The binder covers a largely nonpolar stretch of helix on a eukaryotic enolase, along with the flexible, glycine-rich segment beside it. The binder is a 92-residue miniprotein, and every structure and binding effect described here is a computer prediction, not a measurement.

Target sequence: MTIQKVHAREIVDSRGNPTVEVEITTDKGMFRSAVPSGASTGAHEACELRDDDKSRYCGKGCLQAVKNVNTIIAPGLIGKDELKQAELDKMMCDLDGTKNKSKLGANAILGCSMAISKAAAARRGIPLYKYIA

Starting binder: GLKREKAREAFREVFPDGSEEEFEEVIELISKHRELFEAFLENPFESPLEAQTALILFLEEKPEFGILLAKDGSFSHEKYFEMFEAILDYIN

Modelled complex:
Amino acid sequence: MTIQKVHAREIVDSRGNPTVEVEITTDKGMFRSAVPSGASTGAHEACELRDDDKSRYCGKGCLQAVKNVNTIIAPGLIGKDELKQAELDKMMCDLDGTKNKSKLGANAILGCSMAISKAAAARRGIPLYKYIA
Amino acid sequence: GLKREKAREAFREVFPDGSEEEFEEVIELISKHRELFEAFLENPFESPLEAQTALILFLEEKPEFGILLAKDGSFSHEKYFEMFEAILDYIN
């Protein structure tokens, strides 16, 4: 049983800010995670990728990070075992190749990491809070 | 006592402008869910990404955990883990 599809989109969060939502599909269903404001920069040295297109969301749009998920990270995740969180997290960081995740975006990577965890909890048949505990 | 002072200091590292009332609310929340917080902290996270992912998902698990979300949007998993540990030590 493996990841069948990975798709990201830009959404507007409850505070009106754009962010990345990642959706992972397995035979257990569809699992979505939106990156909370500031969550991807809380880790040491992480770089959140914003478009800097001032005509959209005062430059805070994240369409580049969304594109990086859909065209670079997603192909690396298809066919993989969502239960292998540490392996997949490492693979995504290696795809980025930078110390601060500035190439693909810490937001892109975190969004995928969170969606993988939700899919894995469903694979195990347990609530997410038990899976991450 | 000394354990309460350590817990307050750790709380203020996460919430620099947090009030004493907010500190009490966090203590009560963690006390109510003691076993859940203890189980979460036993997880040997292997990377900063793994720890950050797990923290965010843990805080999103229950609506009442919303009082633990940083208002300016910056989350340090290291400071959060220290605060959880210090408060659990005070409670125990």

The binder's third helix makes most of the contacts, with Leu49, Thr53, Ile56 and Leu57 lying along target Leu110, Ser113, Met114 and their neighbours. Binder Leu36, Phe58 and Glu61 meet target Tyr129 or Ile132, while loop residue Phe75 rests against target Gly38 and Ala39. All edits are to the binder, and each design is made from and compared with the incumbent, the best so far.

Design 1 changes Leu36 to Thr and Leu49 to Phe, and ranks far worse. Thr36 lets go of target Tyr129. Phe49 keeps the leucine's partners, target Asp89, Ile109, Leu110 and Ser113, and also reaches Lys101. The ring may suit this site poorly despite its added reach, but either edit could be responsible.

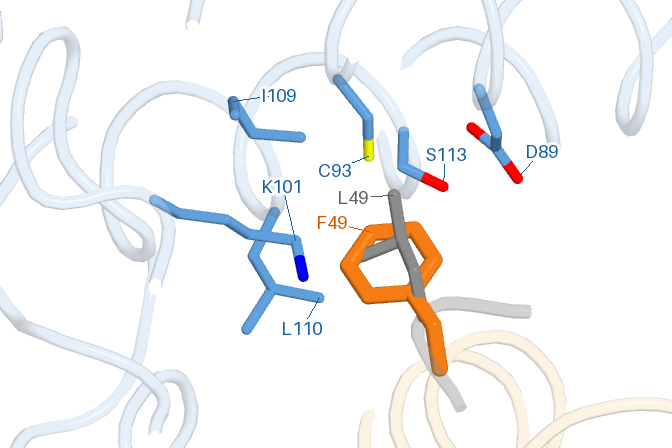
Leu49 to Phe near target Asp89, Lys101, Ile109 and Leu110, with the old side chain gray, the new one orange and target residues blue. These views use one predicted model apiece and draw its polar contacts as dashes; the discussion ignores those that don't recur across predictions.

With Leu36 to Ile and Phe75 to Tyr, design 2 ranks about the same. Ile36 also loses target Tyr129, and Tyr75 keeps target Ala39 but not Gly38. Binder Asn43 gains a hydrogen bond to the backbone of target Ala133. The Leu36 contact may be dispensable, or its loss offset. The start remains the incumbent.

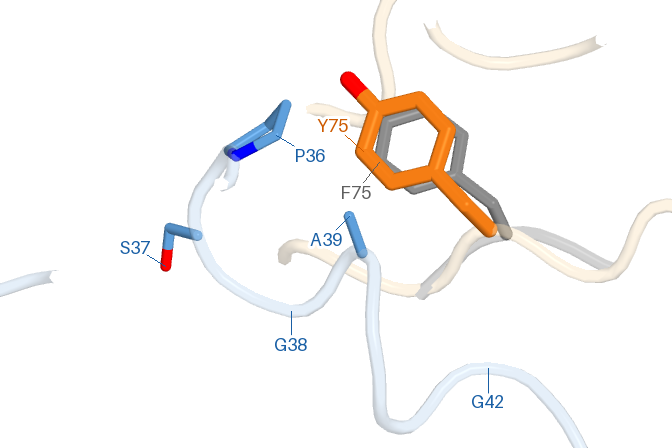
Phe75 to Tyr beside target Gly38, Ala39 and Gly42.

Design 3 takes Gln52 to Tyr and Ala54 to Val. Predicted affinity is far lower, and the binder cannot be placed reliably. Gln52 had hydrogen-bonded to the backbone of target Ala39, a bond that a long, rigid tyrosine may not reproduce. Ala54 only grazed target Ile132, and valine is less comfortable in a helix.

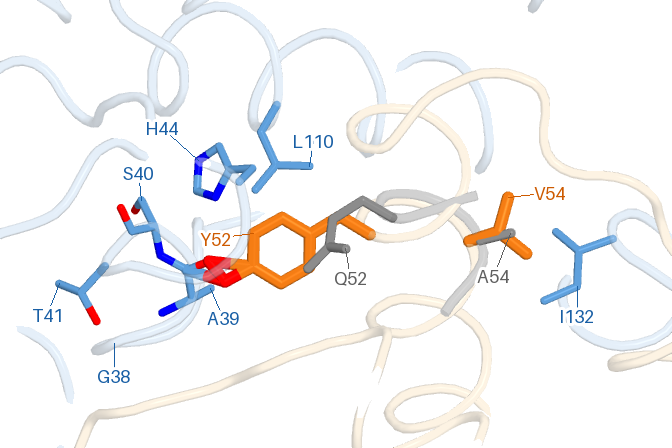
Gln52 to Tyr and Ala54 to Val, with target Ala39, Leu110 and Ile132.

Leu49 to Phe and Glu50 to Asp make design 4, which ranks far worse. Its binding position is uncertain. Glu50 had only brushed target Asp89, whereas Leu49 sat among target Ile109, Leu110 and Ser113. A second setback with Phe49 suggests the ring fits badly, though it is never tested alone.

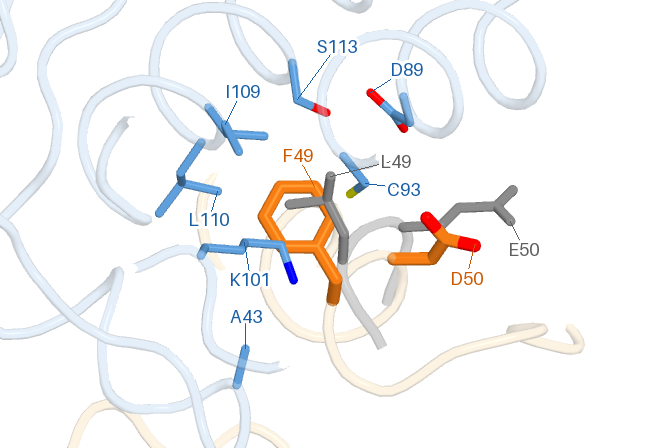
Leu49 to Phe and Glu50 to Asp near target Asp89, Ile109 and Leu110.

Design 5, Leu36 to Met with Leu57 to Arg, has far lower predicted affinity. No dependable complex emerges. Leu57 had nestled among target Met114, Lys118, Leu128 and Ile132, so arginine would bring positive charge into greasy surroundings beside a lysine. That is a plausible cost, though Met36 may contribute.

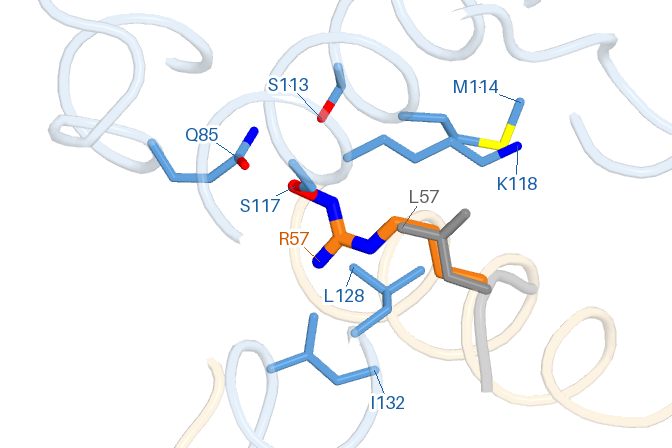
Leu57 to Arg among target Met114, Lys118, Leu128 and Ile132.

Editing Glu46 to Leu and Leu57 to Ala in design 6 gives a far worse ranking. The placement is again doubtful. Glu46, in a loop, had no lasting contact to lose. Alanine at 57 is too short to fill the space between target Met114 and Leu128, which suggests that size matters here as well as nonpolar character.

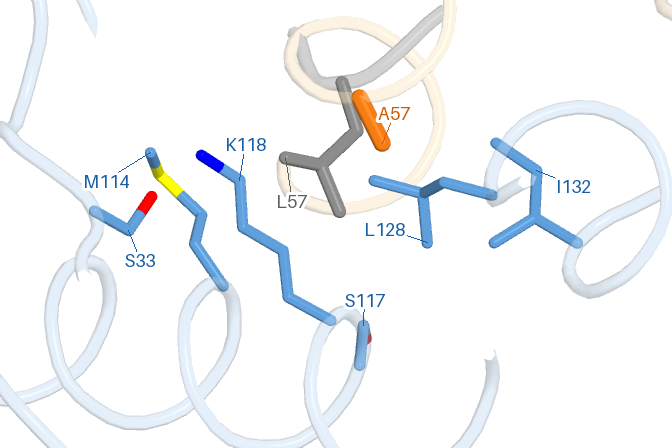
Leu57 to Ala, with target Met114, Leu128 and Ile132.

Design 7 pairs Glu46 to Leu with Gln52 to Glu and ranks worse. Leu46 finds no stable partner. Glu52 merely skims target Ala39, Ser40 and Leu110, and the backbone hydrogen bond is gone. Glutamate has nearly the shape of glutamine but lacks its hydrogen-donating amide, which may explain part of the drop.

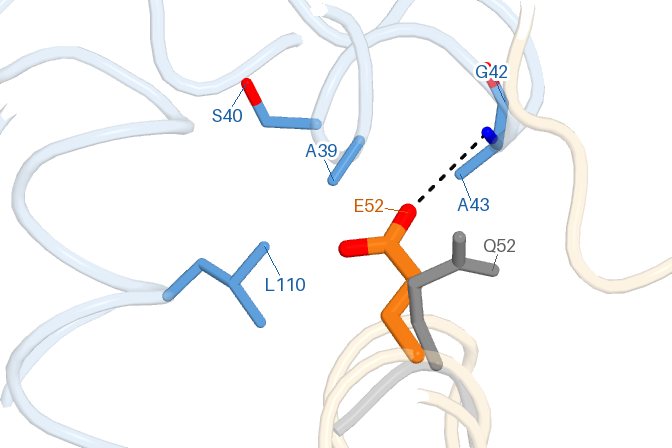
Gln52 to Glu near target Ala39, Ser40 and Leu110.

For design 8, Leu36 to Met and Glu60 to Lys, predicted affinity is far lower. Met36 fails to hold target Tyr129. Lys60 hydrogen-bonds to the backbone of target Ala34, which the glutamate only grazed. Since design 2 lost the Tyr129 contact without a net penalty, these contacts do not explain so large a fall.

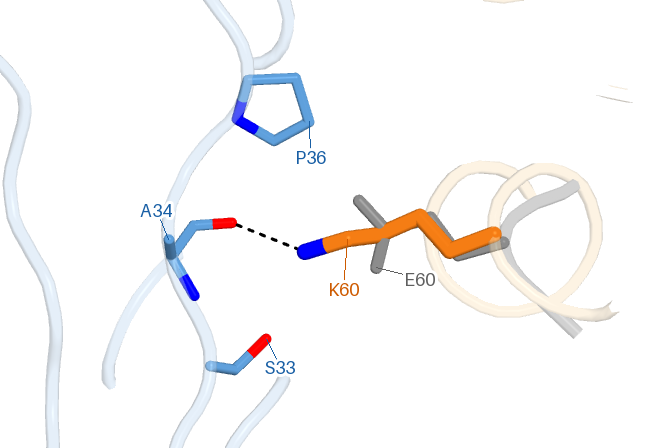
Glu60 to Lys beside target Ser33, Ala34 and Pro36.

Design 9 combines Glu46 to Leu and Glu60 to Asp. It ranks far worse, with no trustworthy binding geometry. Neither glutamate was much engaged, Glu60 lying only lightly against target Ala34 and Pro36. Aspartate favors helices less than glutamate, but the contacts themselves offer no explanation.

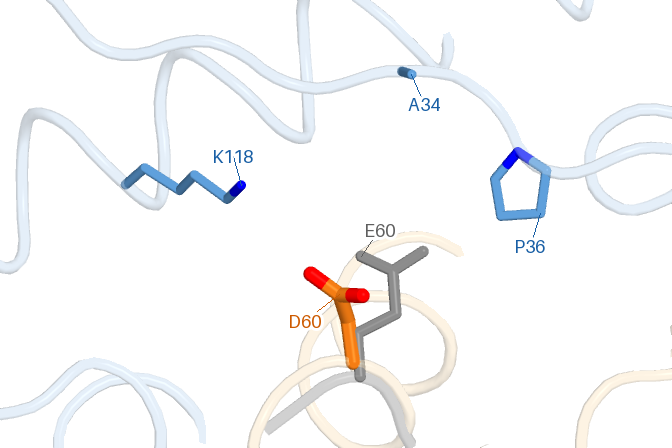
Glu60 to Asp, with target Ala34, Pro36 and Lys118.

Leu59 to Ile and Phe75 to Tyr give design 10 a higher predicted affinity. Position 59 makes no sustained target contact before or after, and Tyr75 again keeps target Ala39 while releasing Gly38. Elsewhere, binder Phe40 gains target Ala133, Glu46 gains target Ala86 and Glu61 gains target Leu128, while Leu57 loses target Ile132. The binder may be settling differently, though neither edit can be credited alone. Both carry forward in the new incumbent.

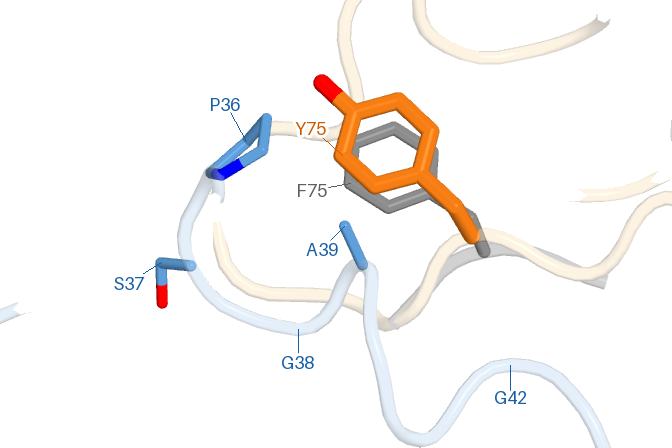
Phe75 to Tyr, with target Pro36, Gly38, Ala39 and Gly42.

Design 11 changes Glu50 to Lys and Leu57 to Phe, and ranks far worse. The prediction settles on no clear arrangement. Lysine might seem suited to nearby target Asp89, but phenylalanine must fit where leucine met target Met114, Lys118 and Leu128. Taken with the arginine and alanine designs, this suggests a site particular about shape.

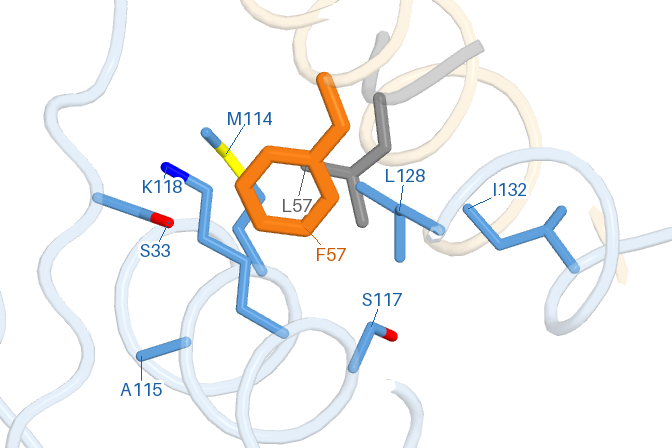
Leu57 to Phe among target Met114, Lys118, Leu128 and Ile132.

Predicted affinity is far lower for design 12, Glu46 to Ala with Gln52 to Arg. Ala46 retains only a faint touch on target Ala86. Arg52 hydrogen-bonds to the backbones of target Ala39 and Thr41 and lies against Ser40 and Leu110, while binder Glu50 comes close to the like charge of target Asp89. Repulsion or the weakened Ala86 contact may outweigh the new bond; keeping a donor at 52 does not suffice here.

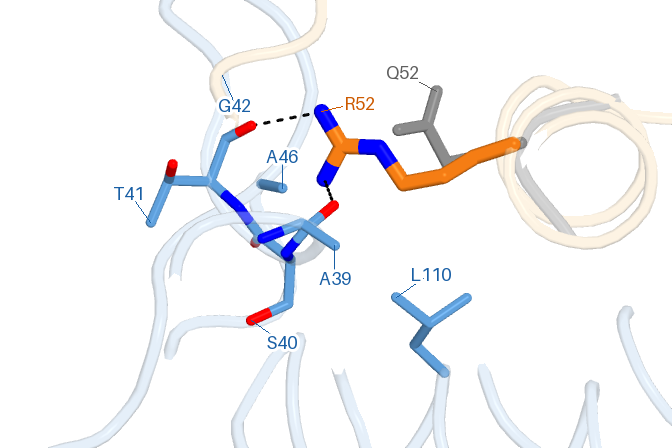
Gln52 to Arg near target Ala39, Ser40, Thr41 and Leu110.

Design 13 edits binder Ala39 to Val and Phe58 to Leu, and its ranking is essentially unchanged. Val39 sits more firmly against target Ala133, while the smaller Leu58 nearly leaves target Ile132. Binder Leu57 regains that isoleucine, but Phe40, Glu61 and Lys62 lose target Ala133, Leu128 and Tyr129, respectively. Gains and losses may cancel, and design 10 stays the incumbent.

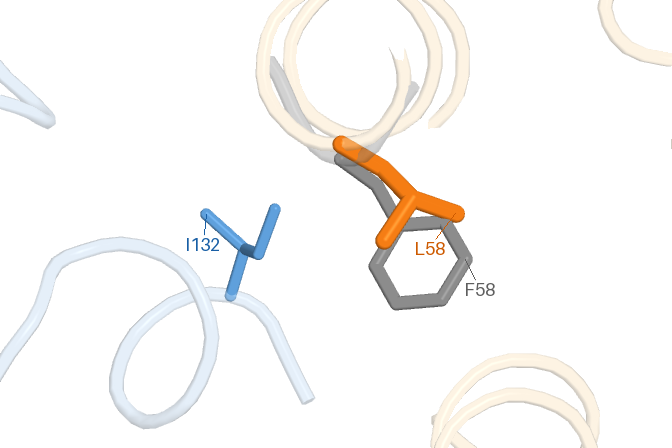
Phe58 to Leu beside target Ile132.

With Leu36 to Phe and Glu61 to Lys, design 14 ranks far worse. Where it would sit is unclear. Both original residues touched target Tyr129, and Glu61 also met target Leu128. Added bulk could crowd the tyrosine, and the reversed charge could be unwelcome near target Lys118.

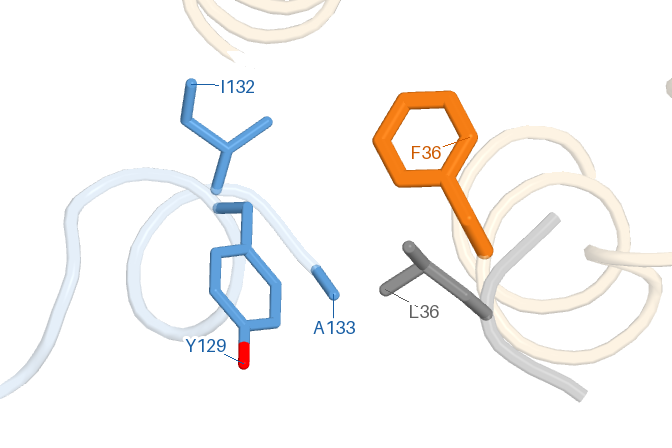
Leu36 to Phe, with target Tyr129, Ile132 and Ala133.

Design 15 carries Leu36 to Ile and Leu49 to Lys. Its predicted affinity is far lower, and no convincing complex forms. Ile36 was tolerated in design 2, so suspicion falls on Lys49. Although target Asp89 is close, burying a charge against target Ile109 and Leu110 probably costs more than an ion pair could repay.

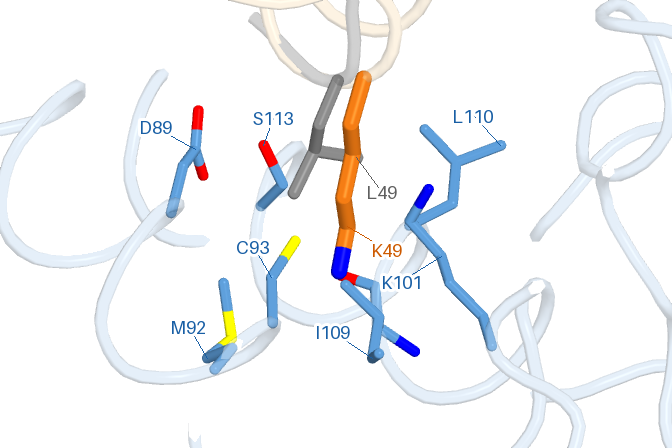
Leu49 to Lys, overlaid on the earlier design's pose, near target Asp89, Ile109 and Leu110.

Glu46 to Phe with Tyr75 to Leu, in design 16, ranks far worse. The binder's position is unresolved. Glu46 had rested against target Ala86 and Tyr75 against target Ala39. A flat ring may cover this small-residue stretch better than leucine does, but every replacement of Glu46 has also come with a decline.

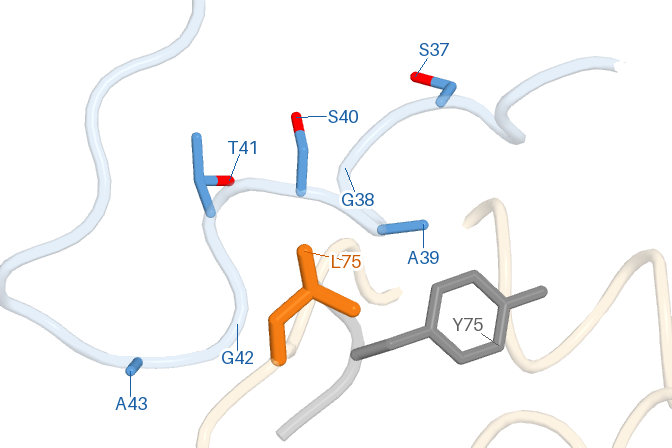
Tyr75 to Leu, overlaid on the earlier design's pose, beside target Gly38, Ala39 and Gly42.

Design 17 takes Val14 to Tyr and Gln52 to Glu, and predicted affinity is far lower. The modelled placement is unreliable. Glu52 again removes the donor for the backbone of target Ala39. Val14, in the first helix, had no persistent target contact, so a tyrosine there might instead disturb the binder's own fold.

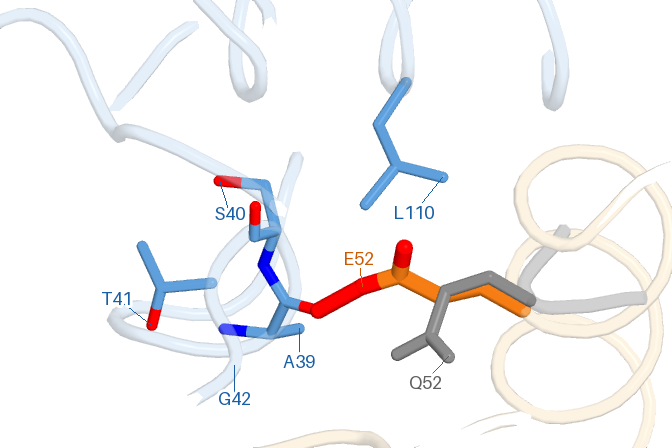
Gln52 to Glu, with target Ala39, Ser40 and Thr41.

Design 18 changes Ile56 to Val and Lys79 to Leu, and ranks better. The shorter Val56 keeps target Pro36, Ala39 and Met114, and position 79, in the fourth helix, stays off the interface. Binder Leu57 recovers target Ile132, and Glu60 now rests against target Pro36. Trimming position 56 may let the helix seat more closely, though an indirect effect of Leu79 is also possible. Both edits are kept.

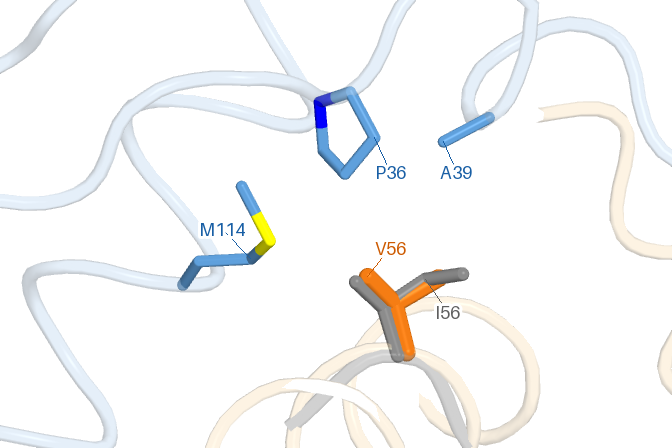
Ile56 to Val among target Pro36, Ala39 and Met114.

Design 18 is the best overall and ranks far better than the start, carrying Ile56 to Val, Leu59 to Ile, Phe75 to Tyr and Lys79 to Leu. Its interface is predicted with confidence and includes a salt bridge from binder Glu61 to target Lys118 and a backbone-to-backbone hydrogen bond from binder Tyr75 to target Gly42.

Final binder: GLKREKAREAFREVFPDGSEEEFEEVIELISKHRELFEAFLENPFESPLEAQTALVLFIEEKPEFGILLAKDGSYSHELYFEMFEAILDYIN

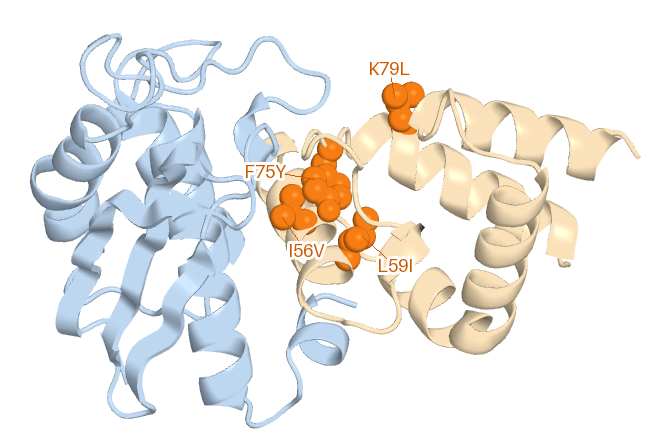
The whole final complex, target pale blue and binder pale orange, with side chains that differ from the start as orange spheres.

For this target, the predictions favor a helix with moderately sized aliphatic side chains: leucine at binder position 49 against target Ile109 and Leu110, valine at 56 against target Pro36 and Met114, and leucine at 57 against target Met114, Leu128 and Ile132. Polar anchors accompany them, with binder Gln52 bonding to the backbone of target Ala39, Thr53 to target Ser113, Asn43 to the backbone of target Ile132, and Glu61 to target Lys118. At the edges they favor an aromatic ring at binder position 75 and keeping Leu36, Glu46 and Glu60.

Because the edits came in pairs, each preference is an inference. The predictions argue against rings or positive charges at binder positions 49 and 57, shrinking 57 to alanine, and replacing Gln52, even when the replacement adds contacts. They lean instead toward conservative changes at the interface, paired with edits away from it, that leave these anchors in place.